Engineer: The target is a DUF3310 domain-containing protein from Collinsella, possibly just one domain of it. Its sequence is: MVDDSNVTAPPHYAGDGTVECRRAQLSMSAGYDRAACPSCVAHWALTAVKYLWRAPLKNGLQDYRKAREYLDYIIDYMEDEH

The starting antibody Fv, numbered sequentially along each chain, is: VH: QVQLVQSGAEVKKPGSSVKVSCKASGGYISERKTSWVRQAPGQGLEWMGWIAALLGMTNYAQKFQGRVIITADESSNTAYMELNSLKSEDTAVYYCAKKVRYDPGADYPQSVRGLAIWGQGTMVTVSS VL: DIVLTQTPLSLPVSLGDQASISCRSSQSLVNNVGDNLLHWYLQKPGQSPKLLIYKASNRFSGVPDRFSGSGSGTDFTLKISRVEAEDLGVYFCSQSSTFGLITFGAGTKLELK

The two are predicted to dock like this:
């Protein structure tokens, strides 16, 4: 749940007002579903997109570092598990 | 360059608990997993567990399951290892250790996967 | 559970000797991209362990080229081409994976004859 002050559309996720982060994530997940992507990889990828989407509007450098961390876990997982 | 600084030596009685801290500087405690490894006097290295703080995941060696709790606090940039129900055989040096993302000396970026960064160690002595 | 068996447990040498340490894994350590997830550490007396070799054969930054690692699957070797006094200590092999357990071999003490 977003906090009460952002019930309709948190600014850092709103995008251009027609394509917001959540809607982009839904579109991305459809492609991942078709590829039969492992659910943990899909979760980490969608989480990385969230951090990339909001970074300049919220936590800046730290959000880019978080996105990188999720990508590194995806890569390590795929190298080890498929 | 990440450095890990651990809390000081402790003397404990059997049946008590110890909580060792591991503070990161030059980087973030939540980047890469943090492992805890111990070494009894004259003995080898024994992995206790790791925390992947950003993922909210832990994994513990079976020997320590139920006695060890590994946590991380992003606000203080510190990981903790708590060992409960101490026995004399828990007397050891306790290390925190972390991976690095890349080997700076490598020809191209690749994951190191090994524990490149180690804290200085914390001696915990359990005696009556 | 992956077990790592190091041999020998003690390796007496003279300075300038070649040294060879073996690590055998109970399971293959090769991942999906062909990397062997086996690492070597040196612990000098009174010090924390230091990473020497990662993924079987890669020397970590600052490690002298007299150290080399080889092997794949279940059998791995660390070699020191000419032992120097600073190389004395205990050598550990270790295996890891993204979310699995980490294990260490029992160690090999490299010491003067």
């Amino acid at each position: 749940m977003v906090d009460d002050s952002n019930v309709t559309a948190p600014p850092h996720y709103a995008g251009d007002g027609t394509v917001e982060c959540r809607r982009a994530q839904l579109s991305m997940s459809a492609g991942y579903d078709r590829a039969a992507c492992p659910s943990c990889v899909a979760h980490w990828a969608l989480t990385a997109v969230k951090y990339l989407w909001r970074a300049p509007l919220k936590n800046g450098l730290q959000d880019y570092r978080k996105a990188r961390e999720y990508l590194d876990y995806i890569i390590d997982y795929m190298e080890d598990e498929h | 360059q990440v450095q890990l600084v651990q809390s000081g030596a402790e003397v404990k009685k059997p049946g008590s608990s110890v909580k060792v801290s591991c503070k990161a500087s030059g980087g973030y405690i939540s980047e890469r997993k943090t492992s805890w490894v111990r070494q009894a006097p004259g003995q080898g290295l024994e992995w206790m567990g790791w925390i992947a703080a950003l993922l909210g995941m832990t994994n513990y060696a079976q020997k320590f399951q139920g006695r060890v709790i590994i946590t991380a606090d992003e606000s203080s940039n510190t990981a903790y290892m708590e060992l409960n129900s101490l026995k004399s055989e828990d007397t050891a040096v306790y290390y925190c250790a972390k991976k690095v993302r890349y080997d700076p000396g490598a020809d191209y970026p690749q994951s190191v996967r090994g524990l490149a960064i180690w804290g200085q160690g914390t001696m915990v002595t359990v005696s009556s | 559970d992956i077990v790592l068996t190091q041999t020998p447990l003690s390796l007496p040498v003279s300075l300038g000797d070649q040294a060879s340490i073996s690590c055998r894994s109970s399971q293959s350590l090769v991942n999906n991209v062909g990397d062997n997830l086996l690492h070597w550490y040196l612990q000098k007396p009174g010090q924390s362990p230091k990473l020497l070799i990662y993924k079987a054969s890669n020397r970590f930054s600052g490690v002298p080229d007299r150290f080399s690692g080889s092997g794949s699957g279940t059998d791995f070797t660390l070699k020191i081409s000419r032992v120097e006094a600073e190389d004395l200590g205990v050598y550990f092999c270790s295996q890891s994976s993204t979310f699995g357990l980490i294990t260490f071999g029992a160690g090999t003490k490299l010491e003067l004859k």

Where does it sit?

Analyst: On a mostly helical site: target Trp44, the stretch from Gln62 to Asp80, and the tail at Glu81 and His82. I label antibody residues heavy or light; all others are the target's. Every structure and outcome here is a model's prediction, plausible but never measured.

Engineer: The first round is light N31L+F99N. Light Asn31 packs against Glu79 and hydrogen-bonds to Asp80, while light Phe99 lies against Trp44, Tyr73 and Tyr77. Is this variant predicted to outperform the start?

Analyst: No, it underperforms badly, with no reliable pose. Losing both a hydrogen bond and an aromatic contact may explain that, though the swaps can't be separated. The start remains the working design.

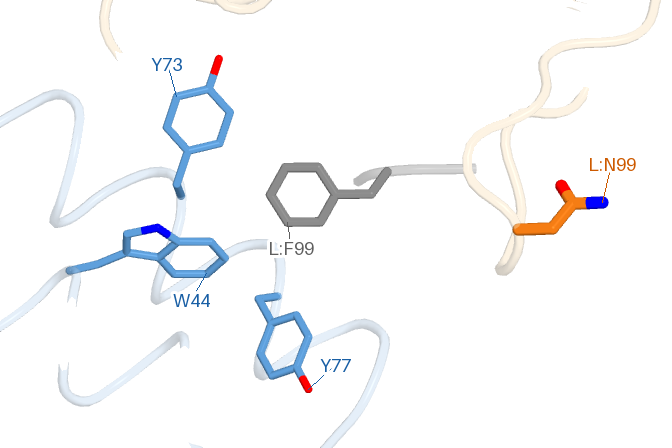
Light F99N, overlaid on the earlier pose, with the old side chain gray, the new one orange, and target Trp44, Tyr73 and Tyr77 blue. These views use one predicted model apiece and draw its polar contacts as dashes; the text counts only contacts that most of the models share.

Engineer: Next is heavy K33P+D107P. Heavy Lys33 rests on Tyr73, and heavy Asp107 has no lasting target contact. Can this variant out-bind the working design in the model?

Analyst: Yes, it can, and both swaps carry forward. Heavy Pro33 still rests on Tyr73, heavy Pro107 makes no steady contact, and light Thr98 leaves Tyr77. The contacts don't explain the gain; proline may stiffen either loop.

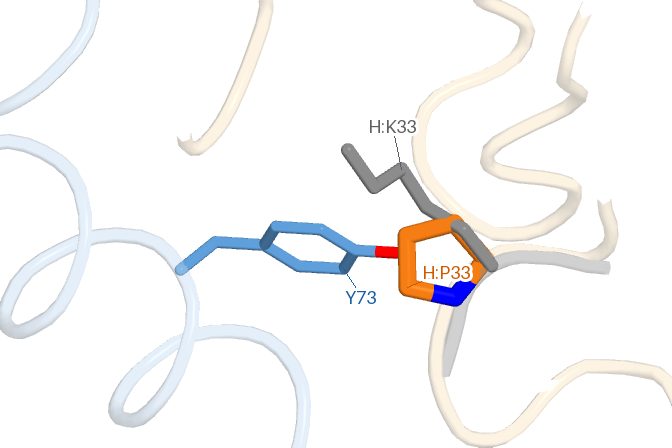
Heavy K33P beside target Tyr73.

Engineer: In heavy R32P+L55R, heavy Arg32 forms salt bridges with Glu69 and Asp76 and a backbone hydrogen bond to Glu69. Heavy Leu55 nestles against Trp44, Tyr70 and Tyr73. Are the swaps predicted to make binding less effective?

Analyst: Yes, far less, and the model cannot place the variant confidently. Proline has neither the charge nor the backbone NH of arginine, and the other swap puts a charge into a snug aromatic patch. Either could be responsible.

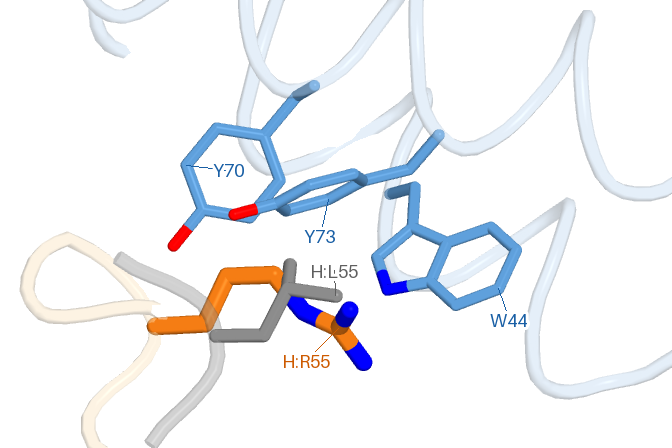
Heavy L55R with target Trp44, Tyr70 and Tyr73.

Engineer: Judge heavy S30D, where the serine only grazes Glu69. Does predicted binding drop?

Analyst: No, it climbs. Heavy Asp30 forms a salt bridge with Arg65, and light Asn32 gains a hydrogen bond to the Met78 backbone. This lone swap probably helps by matching the basic end of the helix, and it joins the working design.

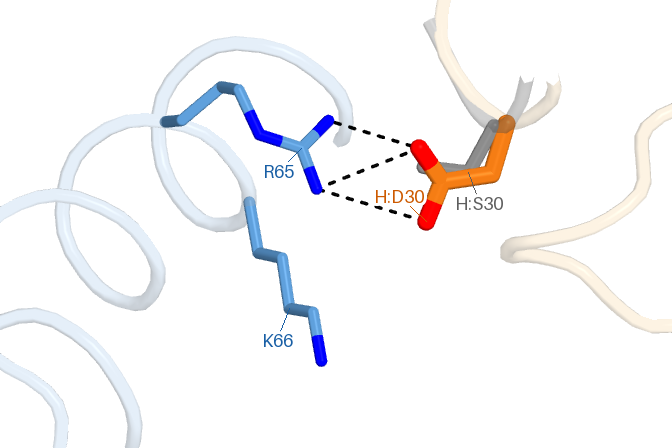
Heavy S30D near target Arg65 and Lys66.

Engineer: Now light N31H+V33I. Both original residues lean on Glu79, and light Asn31 also hydrogen-bonds to Asp80. Would you expect a stronger or weaker binder?

Analyst: Much weaker in the prediction, with no trustworthy pose. Both replacements are larger and might crowd this end of the helix, but there are no modelled contacts to confirm that.

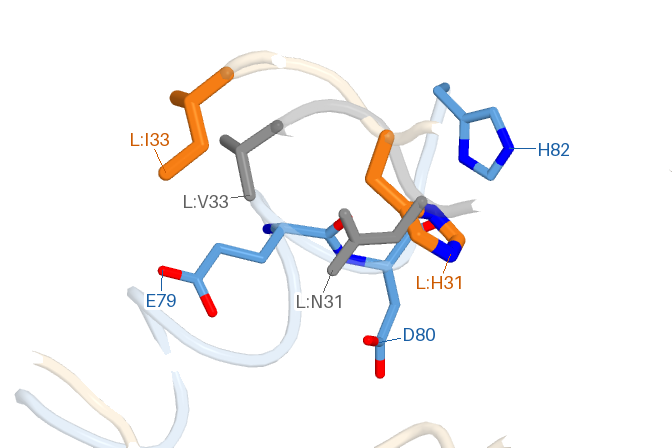
Light N31H+V33I near target Glu79, Asp80 and His82.

Engineer: Heavy Arg101 bridges to Glu69 and Asp72 despite lying against the like-charged Arg68, and light Leu37 just brushes Asp80. Categorise heavy R101D + light L37W: is it predicted to enhance affinity, reduce it or be neutral?

Analyst: Strongly affinity-reducing, and the predicted placement is unreliable. Aspartate would forfeit both salt bridges and face two acids, although the bulky tryptophan may contribute too.

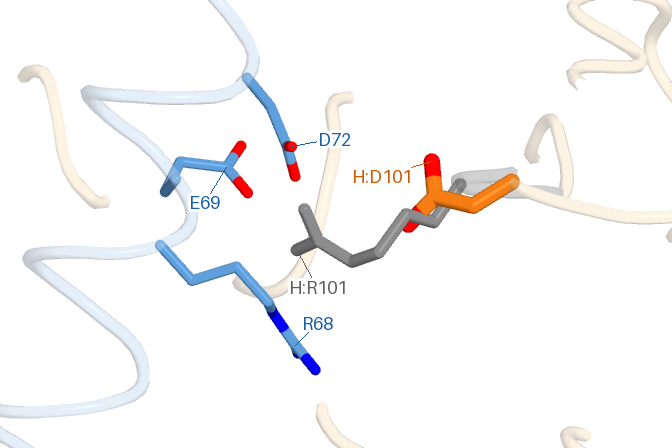
Heavy R101D with target Arg68, Glu69 and Asp72.

Engineer: For heavy P33I+G56E, heavy Pro33 sits on Tyr73 and heavy Gly56 has no consistent contact. Does this variant outperform the working design in the prediction?

Analyst: Yes, it outperforms, so both swaps stay. Heavy Ile33 only skims Tyr73, and heavy Glu56 makes no steady contact. Nearby, heavy Arg32 gains a backbone hydrogen bond to Tyr73, heavy Ala52 eases off that ring, and heavy Glu31 meets Glu69 despite their like charges. The loop may settle better, but neither swap can take the credit alone.

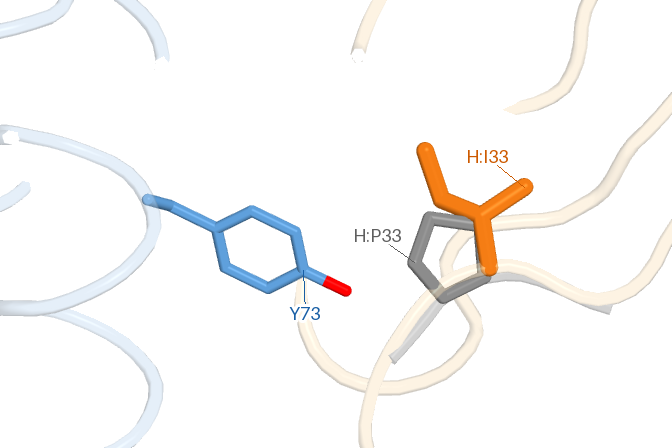
Heavy P33I beside target Tyr73.

Engineer: Take heavy R101F + light N31S. Heavy Arg101 pairs with Glu69 and Asp72, and light Asn31 hydrogen-bonds to Asp80 and the Glu79 backbone. Can this one out-bind the working design, as modelled?

Analyst: No, it falls far short. Heavy Phe101 lies against Arg68 and Asp72 without salt bridges, and light Ser31 scarcely reaches Glu79 or Asp80. Packing seems a poor substitute for the lost polar contacts.

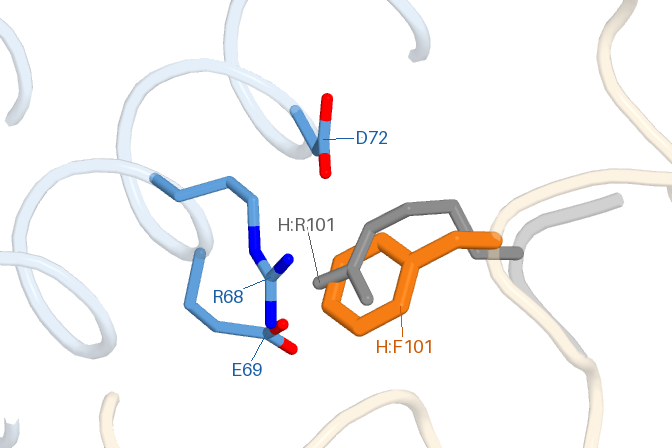
Heavy R101F with target Arg68, Glu69 and Asp72.

Engineer: Heavy R101A+R113W replaces that same arginine plus heavy Arg113, which bridges to Asp76, Glu79 and Asp80. Does that render computed binding less effective?

Analyst: Yes, by a large margin. Heavy Ala101 loses touch with the target, heavy Trp113 merely rests on Asp76, and light Asn31 loses its bond to Asp80. The acidic face is probably left short of positive partners.

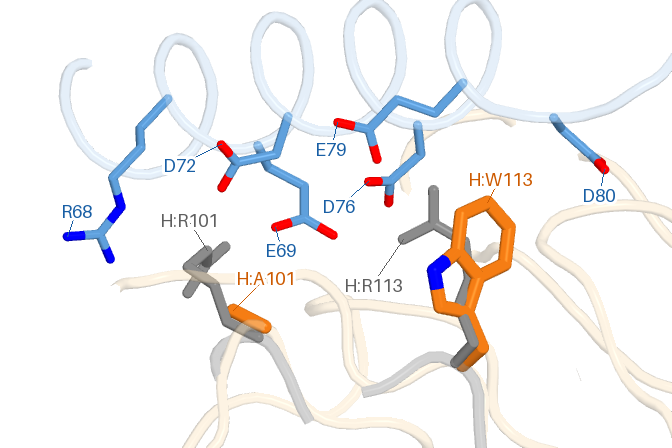
Heavy R101A+R113W with target Arg68, Glu69, Asp72, Asp76, Glu79 and Asp80.

Engineer: Judge light N31E+L37D. Light Asn31 bonds to Glu79 and Asp80, and light Leu37 hardly reaches Asp80. Does modelled binding drop?

Analyst: Yes, it drops. Light Glu31 only grazes Glu79 and Glu81, light Asp37 sits close to Asp80, and heavy Arg113 loses its bridge to Asp76. Lost bonds and repulsion among acids likely outweigh the contacts that light Asn32 and light Phe99 pick up.

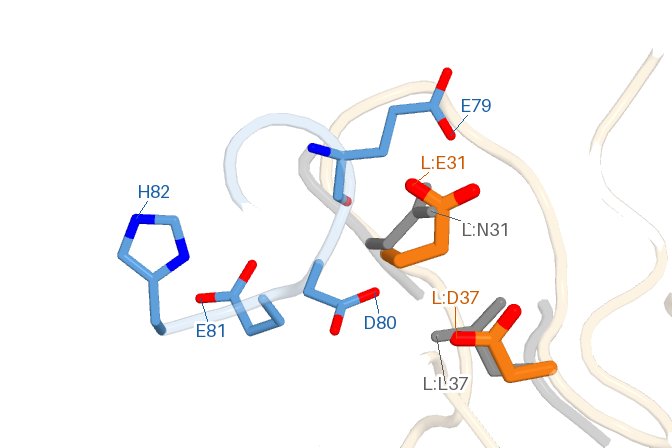
Light N31E+L37D with target Glu79, Asp80, Glu81 and His82.

Engineer: What about heavy I33L + light S97R? Heavy Ile33 skims Tyr73, and light Ser97 rests against Asp80. Is the predicted result stronger or weaker?

Analyst: Weaker. Heavy Leu33 packs against Tyr73, and light Arg97 hydrogen-bonds to the Asp80 backbone without forming a salt bridge. Heavy Arg32 trades Glu69 for Asp72 and heavy Lys99 pairs with Asp76, but heavy Tyr28 loses its bond to Gln62. These mixed shifts give no clear cause.

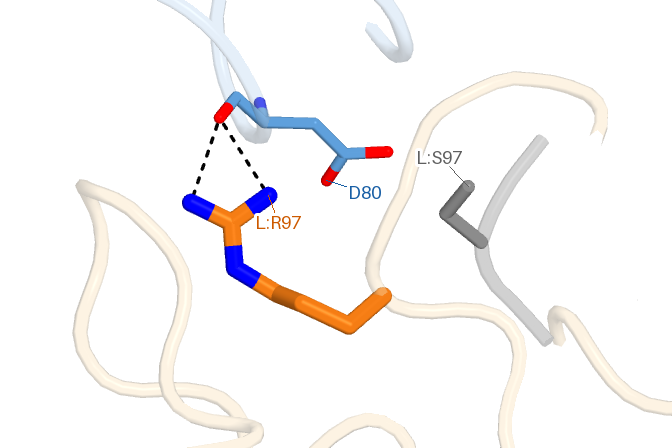
Light S97R beside target Asp80.

Engineer: Heavy Ala52 just touches Tyr73, and heavy Leu55 sits against Trp44, Tyr70 and Tyr73. How would you categorise the predicted effect of heavy A52I+L55Y?

Analyst: Affinity-reducing. Heavy Ile52 presses on Tyr73, and heavy Tyr55 keeps the aromatic contacts and adds His43. However, heavy Arg32 loses its Glu69 bridge and Tyr73 bond, and heavy Leu54 loses its bond to Tyr70. The added bulk probably displaces these neighbours.

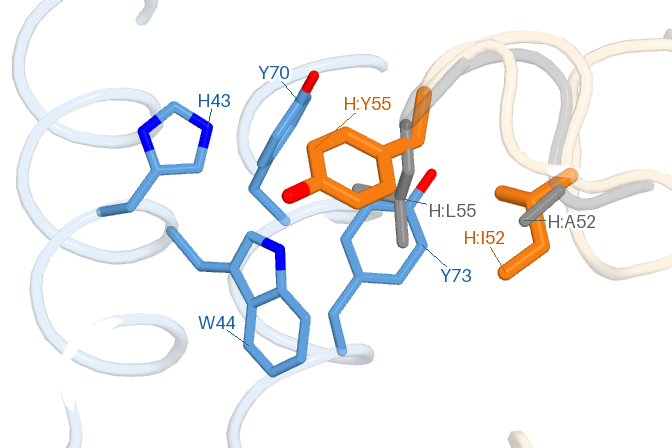
Heavy A52I+L55Y with target His43, Trp44, Tyr70 and Tyr73.

Engineer: Light Asn32 hydrogen-bonds to His82 and the backbones of Met78, Glu79 and Glu81. Is light N32I predicted to outperform the working design?

Analyst: No, it underperforms. Light Ile32 keeps the backbone-to-backbone bond with Glu79 and lies against Asp80, Glu81 and His82, but the other bonds go. This single swap suggests that the target's tail prefers a polar partner to a greasy one.

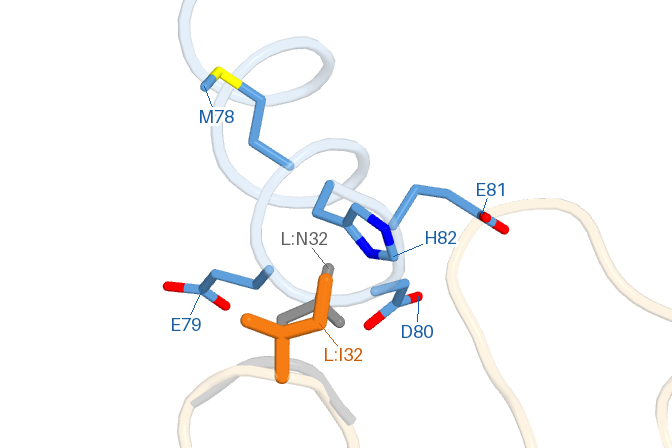
Light N32I with target Met78, Glu79, Asp80, Glu81 and His82.

Engineer: Heavy Ser111 has only a glancing contact with Glu79. Can heavy S111T out-bind the working design in the model?

Analyst: No, it roughly ties, so serine stays. Heavy Thr111 brushes Asp76 and Glu79, and an extra methyl at the edge of the interface apparently matters little.

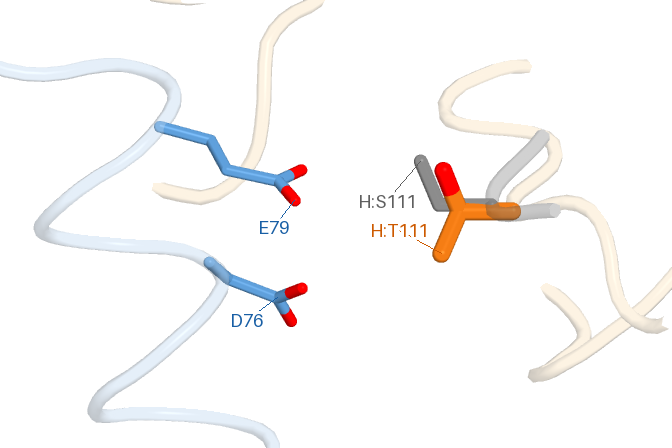
Heavy S111T near target Asp76 and Glu79.

Engineer: Heavy Tyr28 hydrogen-bonds to Gln62 and lies against it and Arg65. Is heavy Y28R expected to make binding less effective?

Analyst: Yes, the prediction is less effective binding. Heavy Arg28 finds no steady contact, and heavy Asp30 and heavy Glu31 both lose their bridges to Arg65. A positive charge beside Arg65 probably unsettles this corner.

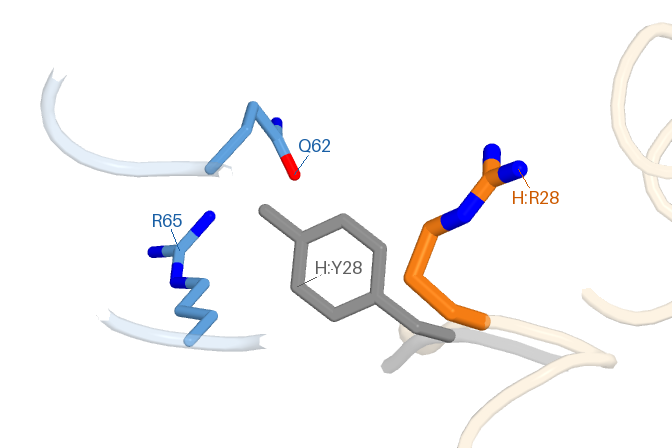
Heavy Y28R near target Gln62 and Arg65.

Engineer: Which design comes out best overall?

Analyst: The one carrying heavy S30D+K33I+G56E+D107P, with the light chain unchanged. It is predicted to bind far better than the start, with moderate confidence in the interface. Its sequence is: VH: QVQLVQSGAEVKKPGSSVKVSCKASGGYIDERITSWVRQAPGQGLEWMGWIAALLEMTNYAQKFQGRVIITADESSNTAYMELNSLKSEDTAVYYCAKKVRYDPGAPYPQSVRGLAIWGQGTMVTVSS VL: DIVLTQTPLSLPVSLGDQASISCRSSQSLVNNVGDNLLHWYLQKPGQSPKLLIYKASNRFSGVPDRFSGSGSGTDFTLKISRVEAEDLGVYFCSQSSTFGLITFGAGTKLELK

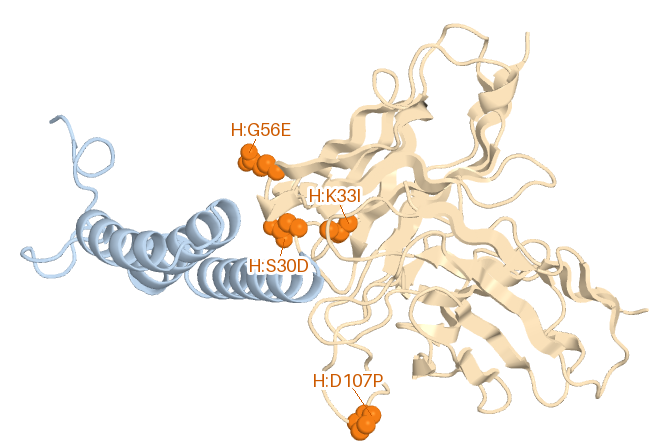
The final complex, with the target pale blue, the antibody pale orange, and side chains that differ from the start as orange spheres.

Engineer: So what does this target want from a binder?

Analyst: The predictions favor charges matched along the helix. At the basic end, heavy Asp30, heavy Glu31 and heavy framework Glu74 meet Arg65, Arg68 and Lys66, while heavy Tyr28 holds Gln62. The acidic run from Glu69 to Asp80 suits arginines at heavy 32, 101 and 113. The aromatic patch of Trp44, Tyr70, Tyr73 and Tyr77 suits hydrophobic partners such as heavy Leu54, heavy Leu55 and light Phe99. Glu79 through His82 favor neutral hydrogen bonders, as in light Asn31, light Asn32 and light Thr98.

The evidence is cleanest for heavy 28, heavy 30 and light 32, where single swaps isolate the effect. Every variant replacing heavy Arg101 or light Asn31 fares worse, though always alongside another swap. The predictions argue against a positive charge beside Arg65, acids beside Asp80, extra bulk or charge in the aromatic patch, and trading salt bridges or hydrogen bonds for packing alone.